The target is the ferrous iron transporter FeoA-like domain-containing protein from Bacillota.

Target sequence: MPLSMCQIGSTVILKDFMLSPELINRLYCLGMIKGAFIKVISVEYNGPMTIELLGSKIALGYDIISNIQVVTSKYHS

Starting minibinder sequence: SEREEFVAELKELIKDMLANFKQALKDLKVLKKELAEKTEAGASQREIDEAANRVRRKKAEIRINPKFIGERGEEAGVKEEALKKVKKILAQ

Co-folded model of the target and the binder:
């Protein structure tokens, strides 16, 4: 499911990207690689999402978060 | 069950992470060669800096990948097996 559809407070696992290679490489430098643990901190309507990754907060635009696929935490029950 | 499905999904993700890690090591070799060739050929400073940045970014990806593979392996109950495959890839 896309990261853009995740609820605030959820923890998800990064699965894949549907983004340009250049943008993917920049996200890789932040630790956004397959298997990364992402916590959704805040979401603005059709705007940026703030996530927590490796102890740091990162703001991502809607066009980025709608093209990131994740494994959702709801499977942990 | 939901837990069995989650573990199966994690095991598939670990396979993709291992393949991505192996490819990243190959890409690093190519990027280092490109940097060396541009430097030797006297390419512009902009071209050299761009090539060097690509090397730096790939090194950062490679450095953190085994940590995530280990963490996902622990969640799936296959941590030792996953890390053994990381070591195998590094030995190549």
């Amino acid at each position: 499911m896309p990261l853009s559809m995740c609820q605030i407070g959820s923890t998800v696992i990064l699965k894949d990207f549907m983004l340009s290679p250049e943008l993917i490489n920049r996200l890789y430098c932040l630790g956004m690689i397959k298997g990364a643990f992402i916590k959704v901190i805040s979401v603005e309507y059709n705007g940026p999402m703030t996530i927590e990754l490796l102890g740091s907060k990162i703001a991502l635009g809607y066009d980025i978060i709608s093209n990131i696929q994740v494994v959702t935490s709801k499977y942990h029950s | 069950s939901e837990r069995e499905e989650f573990v199966a999904e994690l095991k598939e993700l670990i396979k993709d992470m291992l393949a991505n890690f192996k490819q990243a090591l190959k890409d690093l070799k190519v990027l280092k060669k490109e940097l060396a060739e541009k430097t030797e050929a006297g390419a512009s400073q902009r071209e050299i800096d761009e090539a060097a940045n690509r090397v730096r970014r790939k090194k950062a990806e490679i450095r953190i990948n085994p940590k995530f593979i280990g963490e996902r392996g622990e969640e799936a109950g296959v941590k030792e097996e996953a890390l053994k495959k990381v070591k195998k890839i590094l030995a190549q």

None of these binders has been made or tested; all structures and binding effects are predictions.

## Serine at position 9

What happens when the binder changes from E to S at position 9? The mutant underperforms in silico. In the parent sequence, meaning the best design so far, E9 sits on helix 1 and rests against the target's V71. The mutant has no reliable bound structure, but serine may simply be too short to reach that valine. E9 stays.

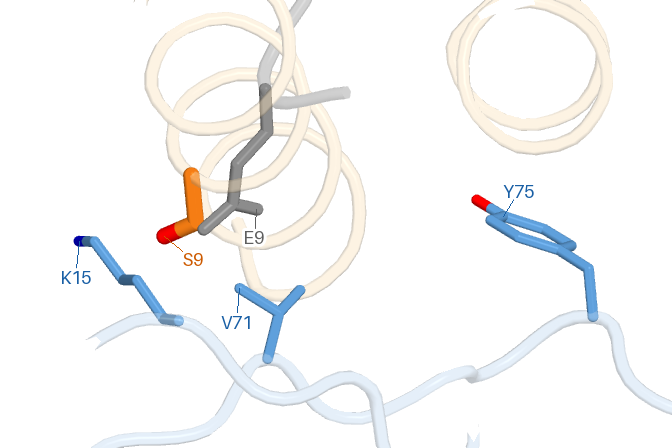
E to S at position 9, with the old side chain in gray, the new one in orange, and target residues K15, V71 and Y75 in blue. Throughout, dashed lines are the polar contacts of just the one model drawn; some don't hold up in repeat predictions, and the text doesn't count them.

## A replacement on each helix

How does D to E at position 16 fare together with I to T at position 64? The pair comes out behind in the prediction and is dropped. The binder's D16 only grazes target K34, while I64, on helix 2, lies against target I33. The mutant cannot be placed with confidence. A smaller, more polar threonine could weaken that hydrophobic contact, though either replacement might be responsible.

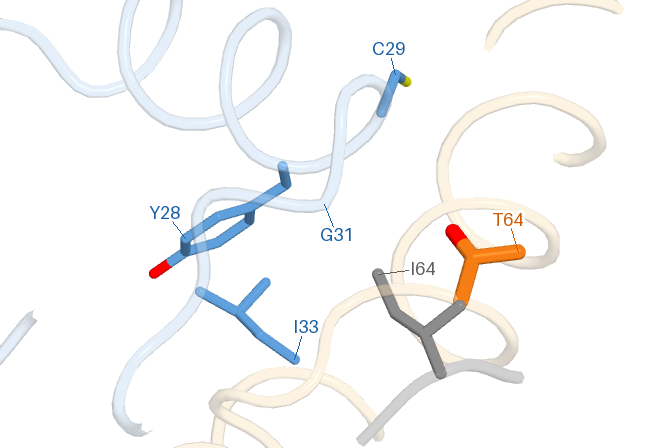
I to T at position 64, overlaid on the parent's pose near target Y28, C29, G31 and I33.

## Tyrosine at position 13

What does L to Y at position 13 do? It underperforms the parent sequence in silico. The binder's L13, on helix 1, lightly brushes the target's I13, L14, K15, K34 and G35. With neighbors so close, there may be little room for an aromatic ring, although the mutant gives no dependable pose to confirm it. Leucine is retained.

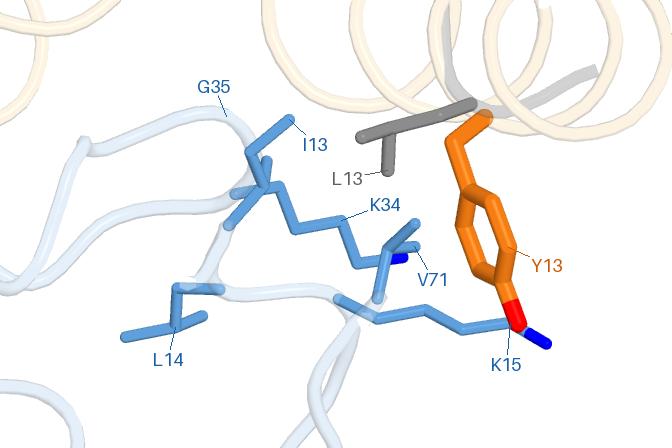
L to Y at position 13, superimposed on the parent's pose among target I13, L14, K15, K34 and G35.

## Glutamine at position 61

And E to Q at position 61? This mutant comes out ahead in the prediction and becomes the parent sequence. Both side chains reach from helix 2 to the target's Y28, so the contacts do not explain the gain. One possibility is that a neutral amide is easier to shield from water beside an aromatic ring than a charged carboxylate.

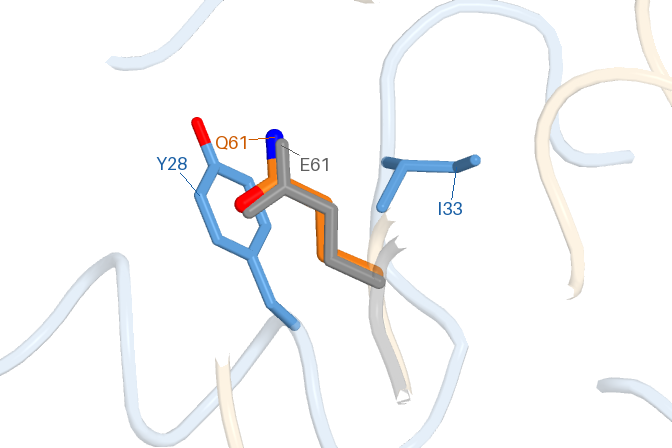
E to Q at position 61, beside target Y28 and I33.

## Phenylalanine at position 75

How does the binder respond to E to F at position 75? It falls far behind in the prediction. E75, on helix 2, makes only glancing contact with the target's I13 and F37. An aromatic side chain looks like a natural partner for those hydrophobic residues, yet no convincing complex emerges. Perhaps the rigid ring cannot fit there. The parent sequence keeps E75.

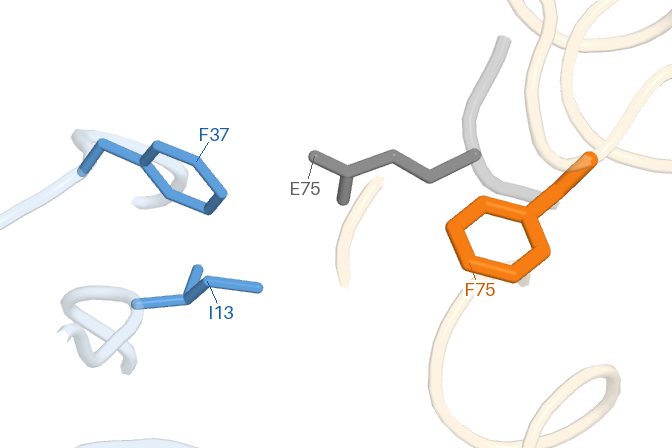
E to F at position 75, laid onto the parent's pose beside target I13 and F37.

## Phenylalanine at position 13

What about L to F at position 13? In silico, the mutant underperforms by a wide margin and is set aside. The binder's L13 now rests against target K15, while the phenylalanine version has no trustworthy placement. Since tyrosine also loses here, the ring they share is a likelier problem than tyrosine's hydroxyl.

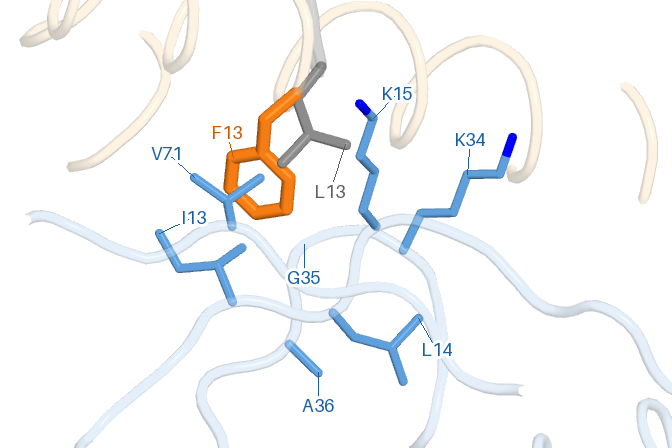
L to F at position 13, overlaid on the parent's pose near target I13, K15, K34, G35 and V71.

## Tyrosine at position 2

Where does E to Y at position 2 leave the design? It comes out behind in the prediction, so E2 remains. This residue, near the start of helix 1, has no consistent contact with the target, and the mutant's binding mode is uncertain. The contacts offer no explanation for the loss.

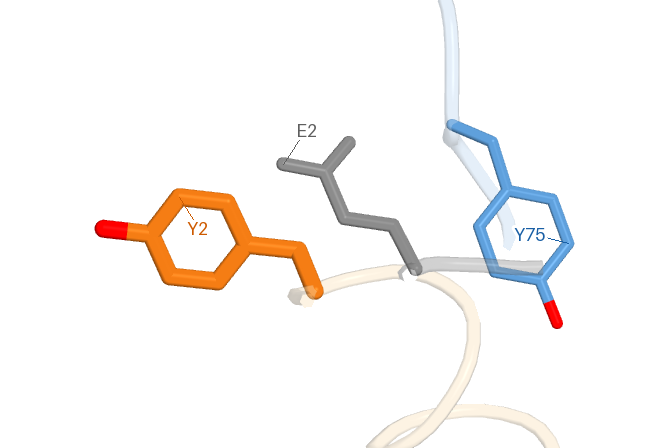
E to Y at position 2, shown with target Y75.

## Positions 6, 10, 64 and 72

What comes of combining F to Y at position 6, L to D at position 10, I to V at position 64 and R to L at position 72? The combination underperforms in silico and is not kept.

On helix 1, F6 meets the target's V71 and S73, whereas Y6 meets K74 and Y75. D10 skims target I13 as leucine does, but brings a charge to a hydrophobic neighbor. On helix 2, V64 keeps target G31 and I33 and adds L54. L72 retains target F37 but gives up arginine's packing against I13 and G35 and its hydrogen bond to the G35 backbone.

Elsewhere, the binder's K67, F68 and E71 gain contacts, while its E9 loses target V71. The losses at position 72 are a plausible cause, but cannot be separated from the rest.

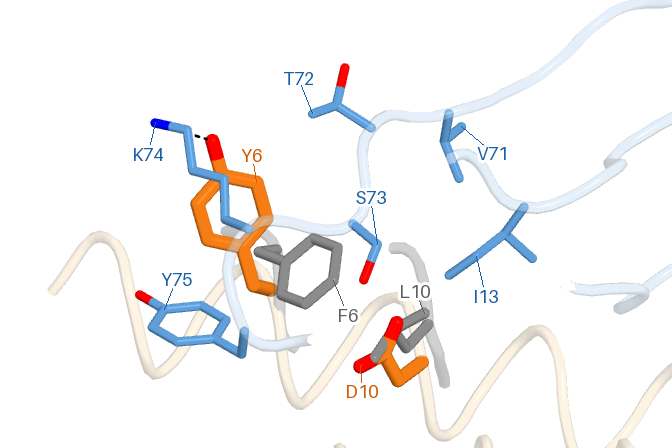
F to Y at position 6 and L to D at position 10, with target I13, V71, S73, K74 and Y75.

## Methionine at position 72

What does R to M at position 72 do on its own? The prediction puts it behind the parent sequence. Methionine covers the same target residues, I13, G35 and F37, but cannot donate arginine's hydrogen bond to the G35 backbone. New contacts elsewhere, including a salt bridge from binder D16 to target K34, do not make up the difference. This suggests that the hydrogen bond matters, and R72 stays.

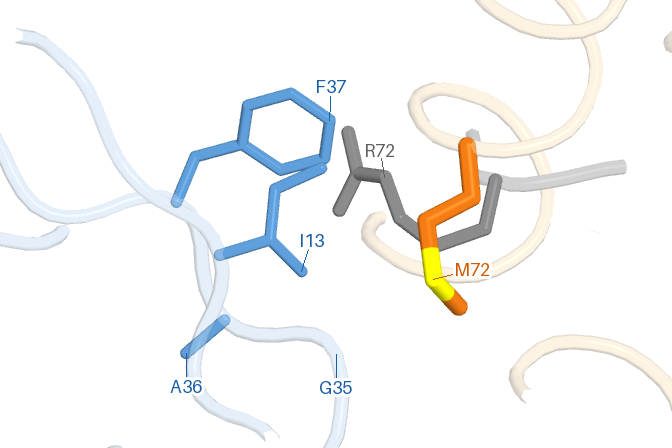
R to M at position 72, alongside target I13, G35, A36 and F37.

## Valine at position 75

How does E to V at position 75 compare? It underperforms heavily in silico and is discarded. Glutamate's light touch on target I13 and F37 gives way to a complex that cannot be modelled reliably. Bulk alone cannot explain both this result and phenylalanine's. Valine branches close to the backbone and tends to suit helices poorly, which may be its drawback here.

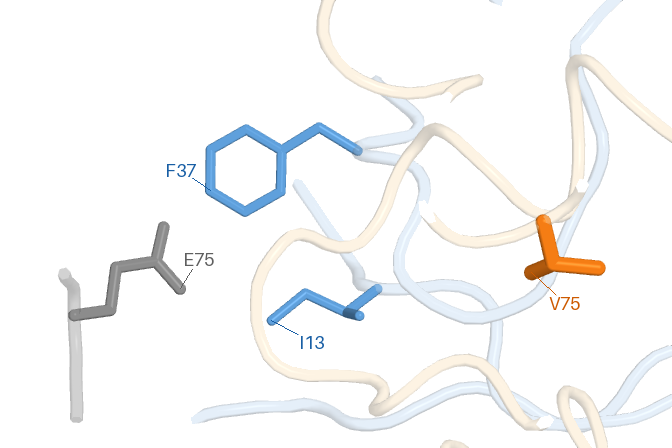
E to V at position 75, superimposed on the parent's pose near target I13 and F37.

## Positions 60 and 64

What follows from A to Q at position 60 with I to L at position 64? The mutant outperforms the parent sequence in silico, and both replacements carry forward. A60 has no lasting target contact, whereas Q60 just reaches the target's C29. A turn along helix 2, L64 keeps target G31 and trades I33 for L54. Glutamine's reach, leucine's shape or its greater preference for helices could each contribute.

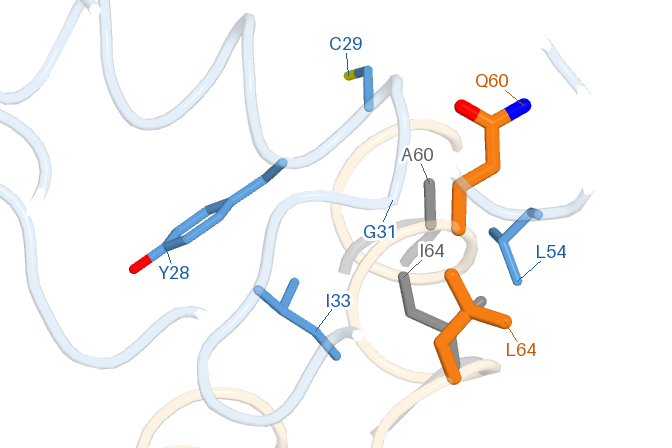
I to L at position 64 and A to Q at position 60, with target Y28, C29, G31, I33 and L54.

## Glycine at position 57

What is the effect of R to G at position 57? This mutant comes out far ahead in the prediction and takes over as the parent sequence. R57, on helix 2, leans on the target's C29, while G57 only skirts N25, Y28 and C29.

The gains appear next door. The binder's N53 forms a backbone hydrogen bond with target N25, and its Q60 settles against target Y28 and C29. Glycine usually costs a helix some stability, but here removing a long side chain probably lets the binder sit closer to the target's helix.

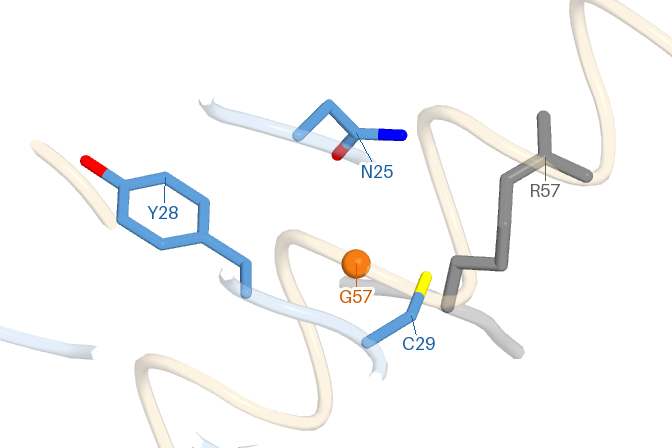
R to G at position 57, opposite target N25, Y28 and C29.

## Positions 9, 17, 61 and 75

How does a mutant fare with E to T at position 9, M to T at position 17, Q to V at position 61 and E to L at position 75? It lands far behind in the prediction, and none of these is adopted.

The binder's T9 still touches target V71 but lacks the salt bridge that E9 now makes with K15. T17 only grazes target K34, where methionine covers K34 and G35. V61 holds target Y28 but loses I33, as does the binder's N65. L75 meets target F37 just as glutamate does. Although binder E2 picks up target Y75, the shorter side chains seem to thin the interface in several places at once.

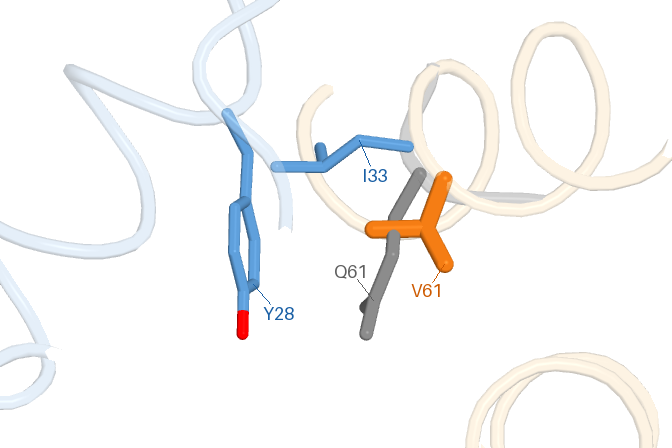
Q to V at position 61, next to target Y28 and I33.

## Lysine at position 64

What happens with L to K at position 64? Lysine underperforms in silico, so leucine stays. The binder's L64 now nestles against target G31, I33 and L54, and K64 keeps I33 and L54 but loses G31. Lysine's hydrocarbon stem can partly stand in for leucine, but its charged tip is probably ill suited to this hydrophobic patch.

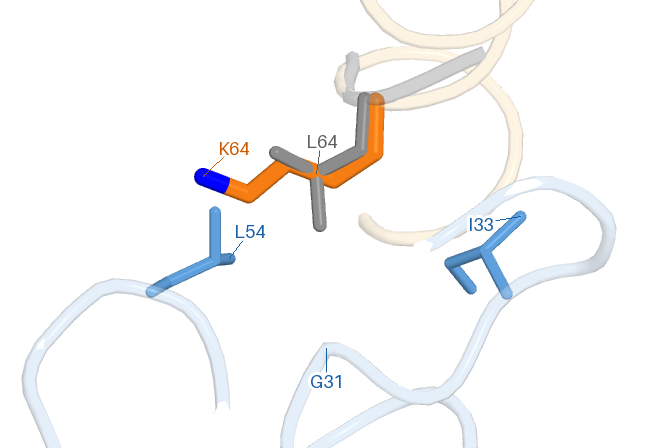
L to K at position 64, among target G31, I33 and L54.

## Leucine at position 67

And K to L at position 67? The mutant comes out a long way behind in the prediction, leaving K67 in place. This helix 2 lysine scarcely reaches the target's L54, and the leucine version yields no credible bound arrangement. So faint a contact does not account for so large a loss.

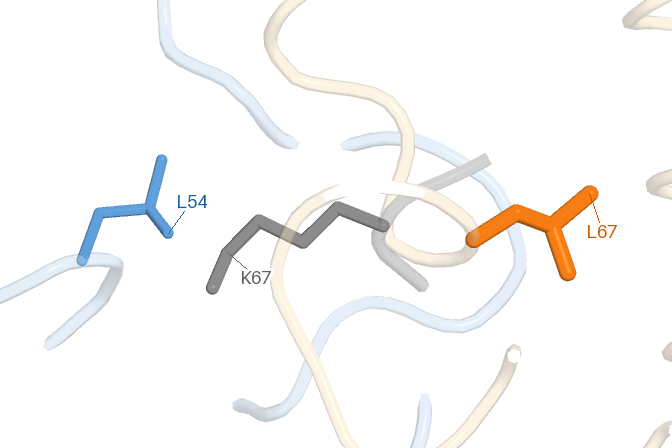
K to L at position 67, near target L54.

## Positions 3, 20, 65 and 75

What do R to E at position 3, N to D at position 20, N to Q at position 65 and E to M at position 75 do together? They outperform the parent sequence in silico, and all are carried forward.

Binder position 3 has no steady target partner before or after. D20, on helix 1, keeps asparagine's contact with target K34 and adds a salt bridge to it. On helix 2, Q65 exchanges packing against target I33 for a hydrogen bond to the K34 backbone, and M75 lies across target I13 as well as F37. The binder's F6 loses target I13.

Flexible, unbranched methionine may fit where phenylalanine and valine do not, but the new polar interactions could equally be responsible for the gain.

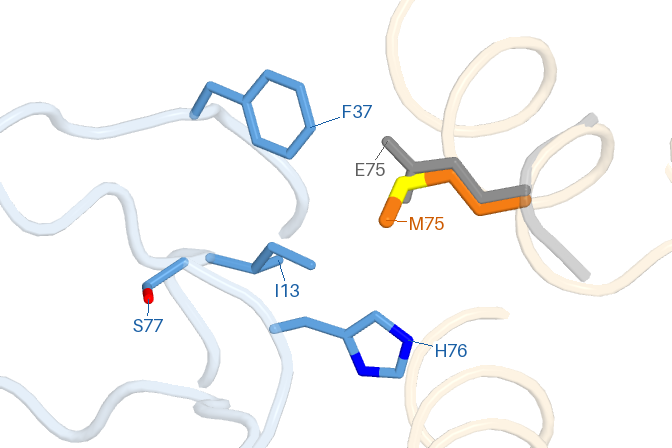
E to M at position 75, with target I13, F37, H76 and S77.

## Positions 61, 65, 68 and 72

What results from Q to W at position 61, Q to W at position 65, F to I at position 68 and R to V at position 72? This mutant underperforms severely in silico, and the parent sequence stands.

Both tryptophans find target Y28, and W61 also touches target G31 and I33, but the glutamines' hydrogen bonds to Y28 and the K34 backbone disappear. The binder's I68 loses target A36 and L54, while V72 keeps only G35, without the hydrogen bond. Binder N53 and Q60 lose their hydrogen bonds too. Gains on helix 1, including a salt bridge from E2 to target K74, apparently cannot offset this disruption along helix 2.

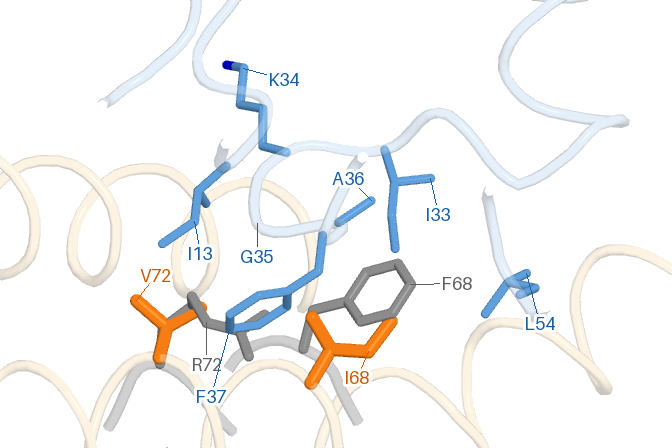
F to I at position 68 and R to V at position 72, with target I13, I33, G35, A36, F37 and L54.

## What the predictions favor

The best design overall is the mutant that adds E3, D20, Q65 and M75 to the earlier G57, Q60, Q61 and L64. It comes out far ahead of the start in the prediction, with a confidently modelled interface.

Its sequence: SEEEEFVAELKELIKDMLADFKQALKDLKVLKKELAEKTEAGASQREIDEAANRVRGKKQQIRLQPKFIGERGEMAGVKEEALKKVKKILAQ

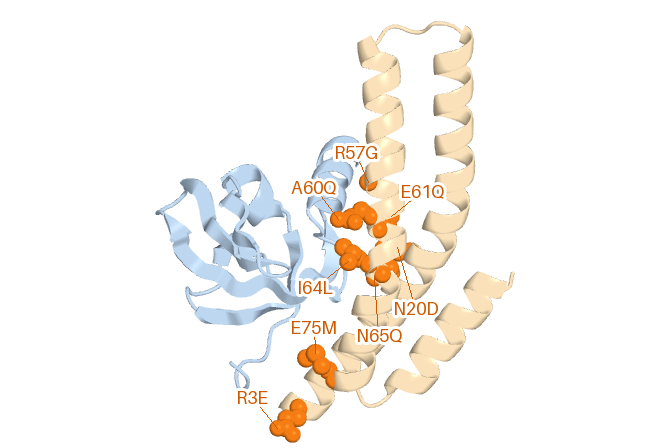
The whole final complex, with the target in pale blue, the binder in pale orange and side chains that differ from the start as orange spheres.

On helix 2, the predictions favor a hydrophobic center, with L64 and F68 covering the target's G31, I33, G35, A36 and L54. Long polar side chains flank it and supply hydrogen bonds: Q61 to target Y28, and Q60, Q65 and R72 to the target backbone at C29, K34 and G35, respectively. Glycine is strongly preferred to arginine at position 57, probably because it leaves room for the target's helix. At the other end, a flexible M75 reaches target I13 and F37.

On helix 1, the favored design pairs acidic E9 and D20 with the target's K15 and K34, while hydrophobic F6, L13 and M17 rest against target V71, K15 and K34, respectively. The evidence for D20, Q60, Q65 and M75 is less direct, since each arrives alongside other replacements.

The predictions argue against aromatic rings at binder position 13, phenylalanine or valine at 75, lysine at 64, shortening E9 and giving up R72's hydrogen bond. They also discourage tyrosine at 2 and leucine at 67, where the original charged residues fare better despite having little contact with the target.